User: The target is a class II aldolase from the Terrabacteria group, possibly a single domain of it: MRKRLLMTEDDVRRELVQCGTKLADMGLIQGTWGNLSARLDQDFFLITPSGADYYGILPEDIVKVDMRDGTYEAGKHPSSERLMHQLIYLNRPDLGGIVHTHSPYCSVFAACRKDLVTSRLDYPCASYAVSGSRKLAVNVSQIMLGHDGCILSNHGFVCGAADLTAALALAAEAEKAAEEMLK

The starting design is a 72-residue minibinder: MDPLELLELIARPYREAWRIEGGPPSEASFITYTAMVQVYEAMGASREEAERRARRLLAELNAELEAEAARN

Structure prediction before any mutation:
């Protein structure tokens, strides 16, 4: 929260680009799969573009989306999962960053439709819904009223935190926990 | 958990996703393939062998589902 109050829109765009590169380097997002976003203020968030090459995204490719009605800049191509991010932010005004991954070990949980639960983590598995659909966005946003992340049936993992750096850390922690449970 | 049992636990939800979408969904296919690779590696296969076996199993599931759909 405090960090976001000190950042310009351009600063947030650059942070998104950097975090996308970090997630790709860590193997948490693969190819053009996955997406991430950051809250700009109470009315807007910024999200990665559709078909993102995380090593080639420029700050101008990041898309600003109005949380109130889902509208965005003409001529832009936001992630097909933008409604999921939007509904999470609307339900959770305390979240400033959302990361959606297709990481290998969390993928086993997604493929089996299993909750990721440890002594410290509690990420329920959301029911199956078609990617990019309103049903998926509603299912996830409802779970995240009580949780900071969830496994997505046959899709992947999503989490949110106070800022992008914290959300990235949650995604990495989830992947490590998933790997440890499968040993 | 028995690796063969885990592969079955992976296959069943994929069939449901396939039937809902009327064909192999891109994201469900990728997630299923990725999960199968992890299971085959856990069984002792090299990465290369695990990927080959995962592709084969997914292709067999798709062929089964296509045949099923054609009968209906």
């Amino acid at each position: 929260m405090r960090k976001r109050l000190l950042m310009t829109e351009d600063d947030v765009r650059r942070e998104l680009v950097q975090c996308g590169t970090k997630l790709a380097d860590m193997g948490l997002i693969q190819g053009t799969w996955g997406n991430l976003s950051a809250r700009l203020d109470q009315d807007f968030f910024l999200i990665t573009p559709s078909g993102a090459d995380y090593y080639g995204i420029l700050p101008e490719d990041i898309v600003k989306v109005d949380m109130r009605d889902g509208t965005y800049e003409a001529g832009k191509h936001p992630s097909s999962e933008r409604l999921m991010h939007q509904l999470i932010y609307l339900n959770r005004p305390d979240l400033g960053g959302i990361v959606h991954t297709h990481s290998p070990y969390c993928s086993v949980f997604a493929a089996c439709r299993k909750d990721l639960v440890t002594s410290r983590l509690d990420y329920p598995c959301a029911s199956y819904a078609v990617s990019g659909s309103r049903k998926l966005a509603v299912n996830v946003s409802q779970i995240m009223l009580g949780h900071d992340g969830c496994i997505l049936s046959n899709h992947g993992f999503v989490c949110g935190a106070a800022d992008l750096t914290a959300a990235l850390a949650l995604a990495a922690e989830a992947e490590k926990a998933a790997e440890e449970m499968l040993k | 958990m028995d690796p063969l049992e885990l592969l079955e636990l992976i296959a069943r939800p994929y069939r449901e996703a396939w039937r809902i979408e009327g064909g192999p969904p891109s994201e469900a296919s990728f997630i299923t393939y990725t999960a199968m690779v992890q299971v085959y590696e856990a069984m002792g296969a090299s990465r290369e062998e695990a990927e080959r076996r995962a592709r084969r199993l997914l292709a067999e599931l798709n062929a089964e589902l296509e045949a099923e759909a054609a009968r209906n």

Where do they meet?

Model: The binder's first helix lies along target residues Ala111 to Arg113, Tyr128 and Val130. Its second covers the target's Trp33, His102, Asn154 and His155 and a helical stretch from Pro104 to Ala111. All structures and binding effects here are computed predictions, not measurements. Each variant is built on, and compared with, the best design so far, the incumbent.

User: Binder Ala28 only grazes the target's Asn154. What does A28Y do?

Model: It is predicted to be tolerated, with no gain. Tyr28 hydrogen-bonds to target Arg113 and packs against Tyr128 and Asn154, and binder Met1 reaches target Met181. However, binder Pro13 and Glu16 lose their polar links to Arg113, and Ala17 leaves Tyr128, so gains and losses may cancel.

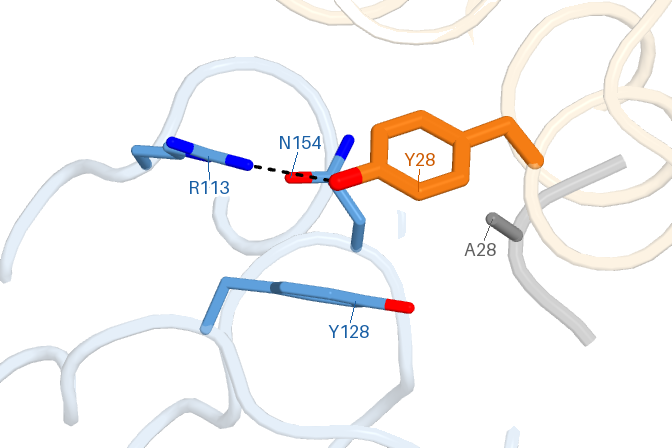
A28Y with target Arg113, Tyr128 and Asn154; close-ups show the old side chain in gray, the new in orange and target residues in blue. The close-ups each come from a single predicted structure, whose polar contacts are dashed; the discussion ignores those that don't recur across predictions.

User: Binder Glu16 forms a salt bridge with target Arg113. What about reversing its charge with E16K?

Model: Predicted binding is about unchanged. Lys16 hardly meets Arg113, which suggests that this salt bridge contributes little.

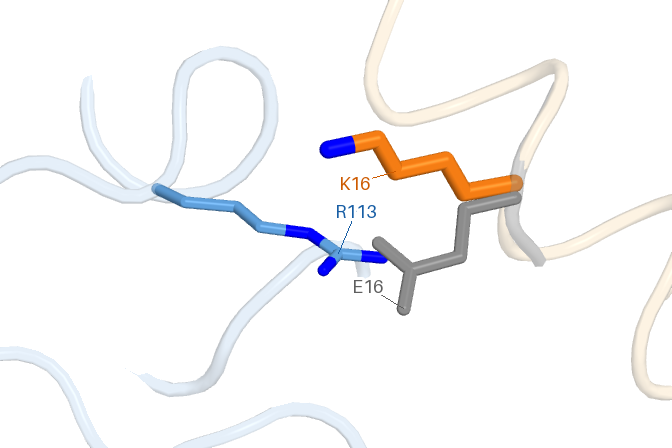
E16K beside target Arg113.

User: Binder Glu27 rests against target Trp33, His102 and His155, hydrogen-bonds to Ser131 and His155, and lies near the like-charged Glu81. How does E27D fare?

Model: It comes out level in the prediction. Asp27 leaves His102 but keeps both hydrogen bonds and remains near Glu81, so the shorter acid seems to do much the same job.

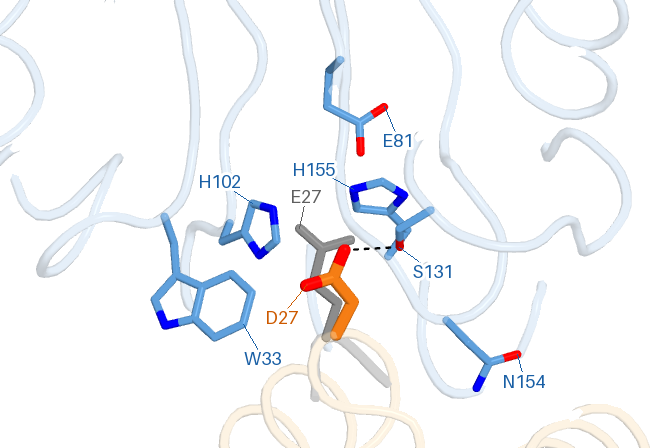
E27D among target Trp33, Glu81, His102, Ser131, Asn154 and His155.

User: Binder Phe30 packs against target Gln30 and Trp33, and binder Ala35 against Val108. What if F30E and A35Y come together?

Model: The variant underperforms badly in silico. The binder cannot be placed reliably, so there are no new contacts to interpret, and this pair alone cannot show which mutation is responsible.

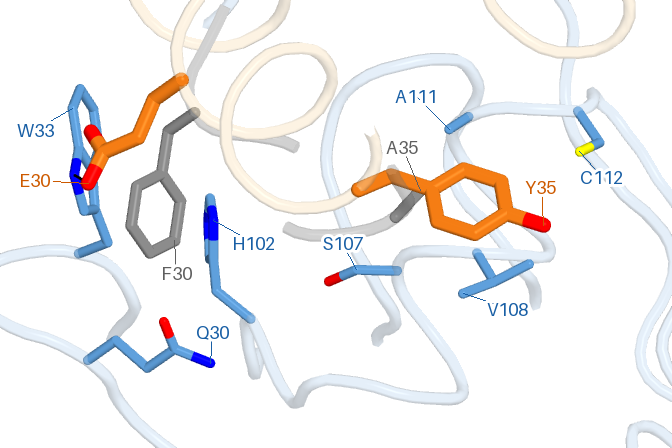
F30E and A35Y with target Gln30, Trp33, His102, Ser107, Val108, Ala111 and Cys112.

User: And A28I with A35N, replacing the binder alanines next to target Asn154 and Val108?

Model: This is a far poorer predicted binder, again with no trustworthy placement. Position 28 accepts tyrosine, which casts some suspicion on Asn35, but isoleucine could behave differently.

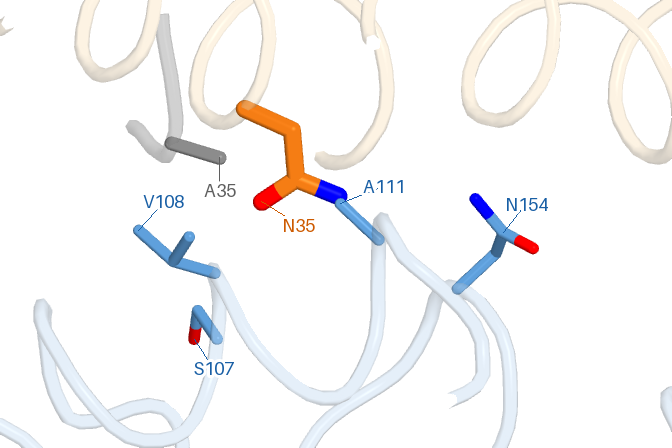
A35N near target Ser107, Val108, Ala111 and Asn154.

User: Binder Thr34 sits against target Pro104 and Ser107. What happens with T34N?

Model: It is predicted to be very damaging. Asn34 keeps no consistent contact with the target. Threonine's compact, branched shape and methyl group probably fit this helical surface in a way the more polar amide cannot.

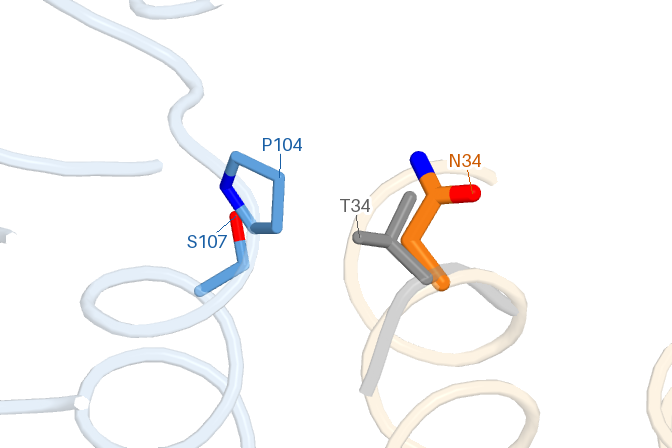
T34N beside target Pro104 and Ser107.

User: Binder Ile31 nestles among target His102, Ser107, Ala110, Ala111, Asn154 and His155. How about I31Q?

Model: It is predicted to bind worse. Gln31 hydrogen-bonds to the Ser107 backbone and keeps the other neighbors except His102. One hydrogen bond may not repay the cost of taking an amide out of water into this pocket.

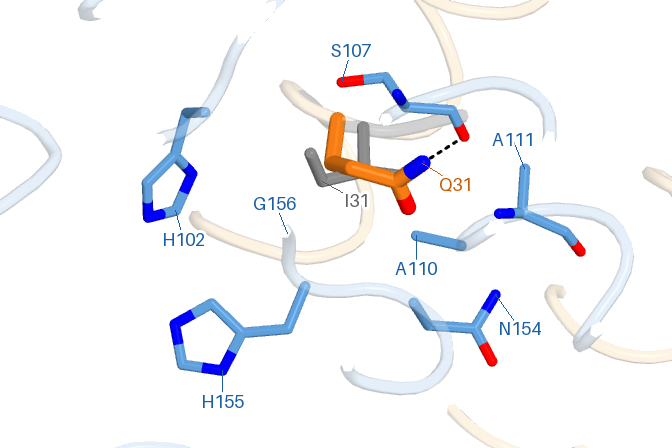
I31Q among target His102, Ser107, Ala110, Ala111 and Asn154 to Gly156.

User: What does F30N do to the binder position that packs against target Gln30 and Trp33?

Model: It outperforms the starting design in silico and becomes the incumbent. Asn30 gives up Gln30, stays against Trp33 and adds a hydrogen bond to target His102. A polar partner for that histidine seems worth more than the phenyl ring.

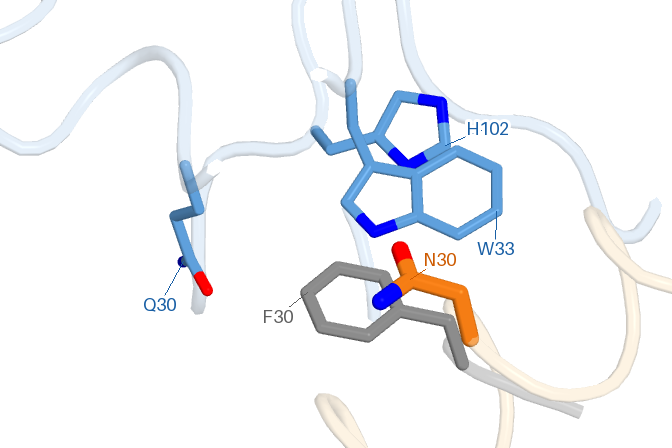
F30N with target Gln30, Trp33 and His102.

User: I31A trims the binder isoleucine that spans the pocket from target His102 to His155. What is the effect?

Model: The mutation is predicted to be tolerated, and the incumbent stays. Ala31 touches only Asn154 and His155. Filling the pocket appears unnecessary, which fits the idea that glutamine's problem is its polarity or length.

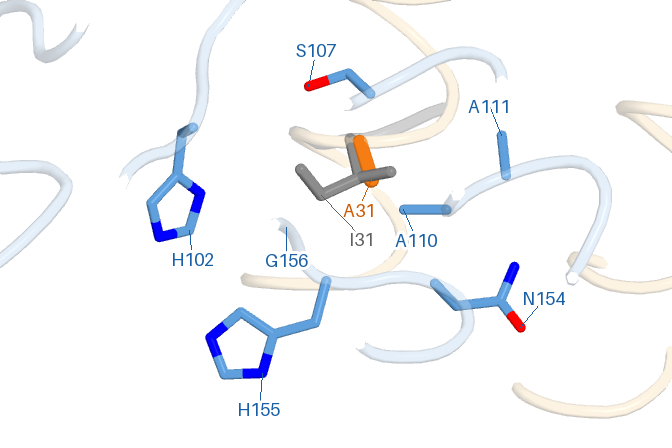
I31A among target His102, Ser107, Ala110, Ala111 and Asn154 to Gly156.

User: Binder Ser26 just brushes target Trp33. What about S26M?

Model: It comes out neither ahead nor behind in the prediction. Met26 packs against Trp33, while binder Glu27 loses its hydrogen bond to target His155, possibly offsetting the added contact.

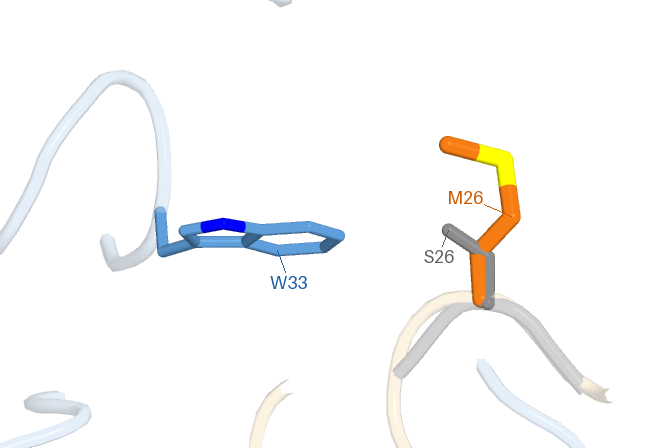
S26M beside target Trp33.

User: Suppose E16K is paired with I31V, changing both the binder's salt bridge to target Arg113 and its pocket residue by His155.

Model: The variant is an equally good predicted binder, so neither mutation is kept. Lys16 again makes little contact, and Val31 touches target Ser107, Asn154 and His155. Binder Glu27 exchanges hydrogen bonds to His102 and His155 for one to Ser131. The pocket seems to accept another small nonpolar side chain.

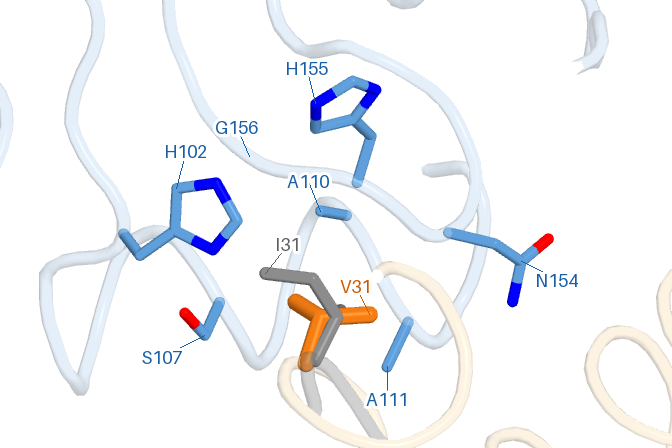
I31V among target His102, Ser107, Ala110, Ala111 and Asn154 to Gly156.

User: Binder Trp18 has no lasting target contact, while Asn30 touches target Trp33 and hydrogen-bonds to His102. How do W18Y and N30H fare together?

Model: They match the incumbent in silico without replacing it. Tyr18 also stays off the target. His30 packs against and hydrogen-bonds to both Trp33 and His102, so it plausibly preserves asparagine's polar role.

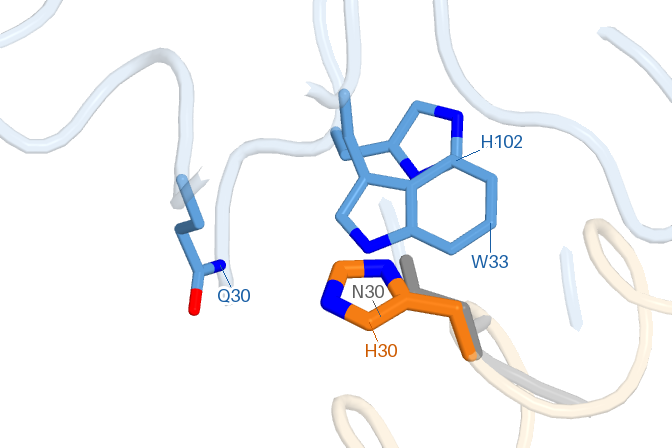
N30H with target Gln30, Trp33 and His102.

User: Binder Glu21 hydrogen-bonds to target Tyr128 and lies against Val130. What does E21F give?

Model: It is predicted to bind far worse, and the binder's position becomes uncertain. Phenylalanine cannot supply that hydrogen bond and is bulkier, but without a dependable structure either explanation is tentative.

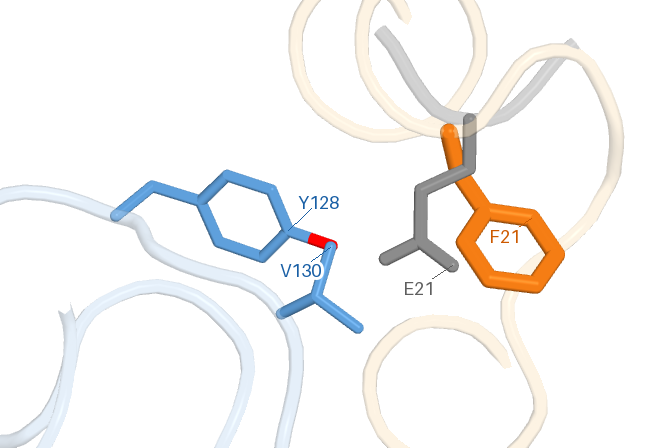
E21F near target Tyr128 and Val130.

User: What about A35Y on its own, where the binder's alanine faces target Val108?

Model: It comes out far behind in the prediction. Tyr35 still touches Val108 and binder Ala28 gains contact with target Asn154, but binder Asn30 and Ile31 lose their links to His102, and Pro13 leaves Cys112. The large ring probably shifts the binder out of its close fit. This could also account for the result with F30E, leaving that mutation's own effect unknown.

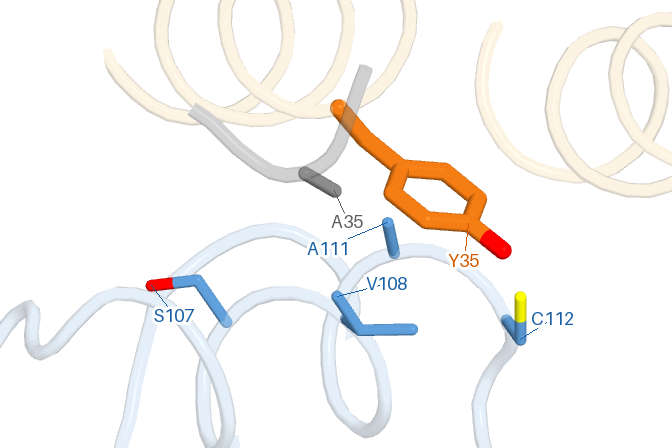
A35Y with target Ser107, Val108, Ala111 and Cys112.

User: E16P and E21D alter the binder's salt bridge to target Arg113 and its contacts with Tyr128 and Val130. What is the result?

Model: The pair is predicted to be severely damaging. Pro16 has no stable target contact, and Asp21 keeps the Tyr128 hydrogen bond but loses Val130. Binder Ala17 picks up target Asn154, and Glu27 bonds to Ser131. Since Lys16 is tolerated, the lost salt bridge is an unlikely cause. Proline may distort the helix, or aspartate may be too short; the two are not separated.

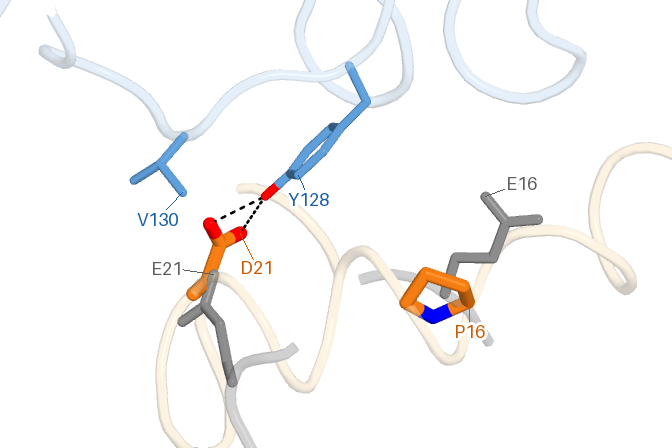
E21D and E16P with target Tyr128 and Val130, the old binder laid onto the new pose.

User: And E16D with S26E, at the binder positions that pair with target Arg113 and skim Trp33?

Model: This variant is a better predicted binder and takes over as incumbent, carrying both mutations along with F30N. Asp16 keeps the salt bridge and also packs against Arg113, while Glu26 packs against Trp33. Closer contact at either site could help, but neither mutation can be credited alone.

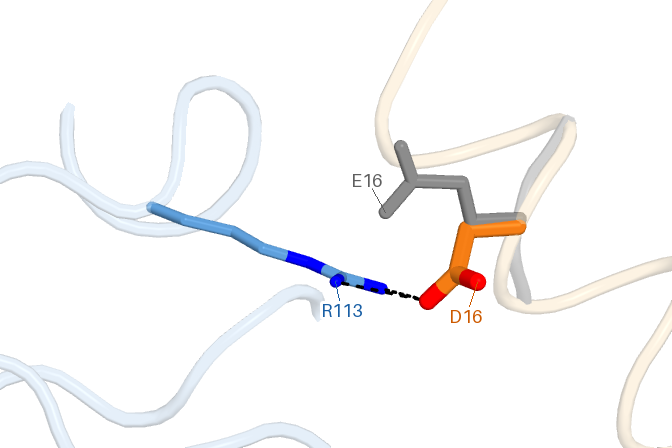
E16D beside target Arg113.

User: What happens with I31H, in the pocket where the binder's isoleucine meets target His102, Ser107 and His155?

Model: It underperforms by a wide margin in silico, and no reliable bound arrangement emerges. With alanine and valine tolerated and glutamine unfavorable, a rigid polar ring is probably too bulky or too costly to bury here.

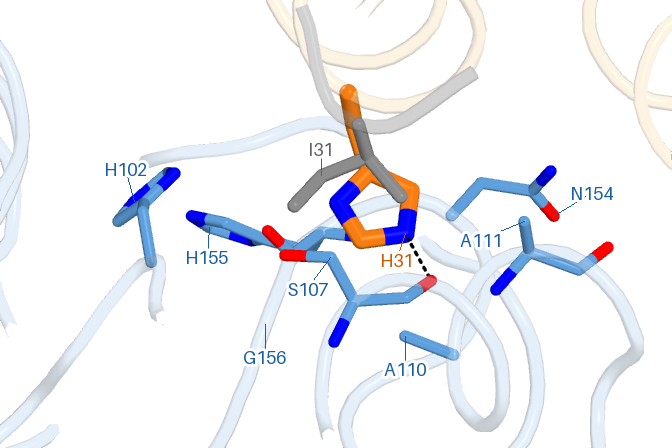
I31H among target His102, Ser107, Ala110, Ala111 and Asn154 to Gly156.

User: Binder Pro13 packs against target Cys112 and Arg113, with a backbone hydrogen bond to the latter. What does P13N do?

Model: It is predicted to be advantageous and becomes the incumbent. Asn13 retains both interactions with Arg113 and adds hydrogen bonds to the backbone of Ala111 and Cys112. Binder Leu6 and Leu9 now reach Cys112, and Met1 reaches target Lys114. The amide likely satisfies backbone groups at the end of the target's helix, and removing proline may let the binder's first helix settle closer.

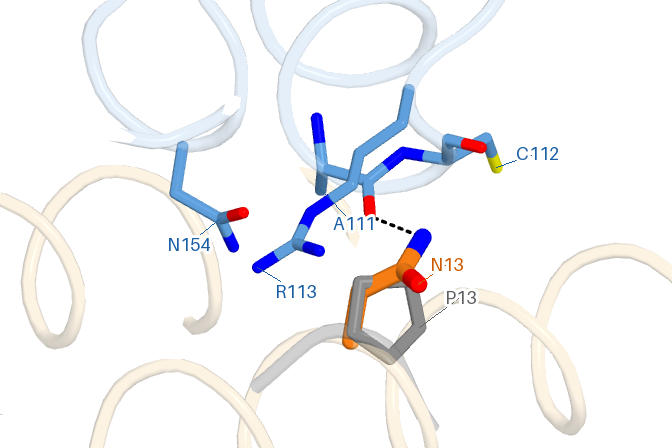
P13N with target Ala111, Cys112, Arg113 and Asn154.

User: Which design is best overall?

Model: The one carrying P13N, E16D, S26E and F30N, which is predicted to bind far better than the start, with a confidently modelled interface: MDPLELLELIARNYRDAWRIEGGPPEEASNITYTAMVQVYEAMGASREEAERRARRLLAELNAELEAEAARN

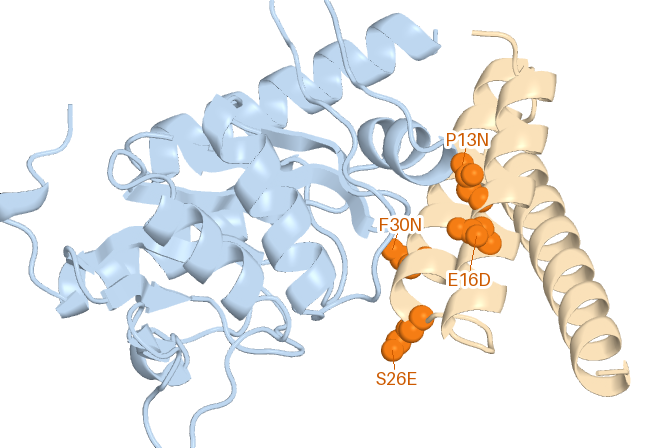
The final complex, with the target in pale blue, the binder in pale orange and side chains that differ from the start as orange spheres.

User: So what does this target want from a binder?

Model: The predictions favor well-placed polar groups around a close-fitting center. On the binder's first helix, that means asparagine at 13 for the backbone of target Ala111 and Cys112, with Leu6, Leu9 and Ile10 packing nearby, and glutamate at 21 for Tyr128 and Val130. Asp16 and Glu26 are favored as a pair, although a salt bridge from position 16 appears optional.

On the second helix, they favor asparagine or histidine at 30 for target His102 and Trp33, and accept either acid at 27. The close fit seems to need isoleucine or a smaller nonpolar residue at 31, threonine at 34 against Pro104 and Ser107, and alanine at 35 against Val108.

They disfavor glutamine or histidine at 31, asparagine at 34, and aromatic replacements such as Phe21 and Tyr35. Pro16 with Asp21, and Ile28 with Asn35, are unfavorable as pairs. Extra contacts, such as those of Tyr28 or Met26, bring no predicted gain when existing ones are lost in exchange.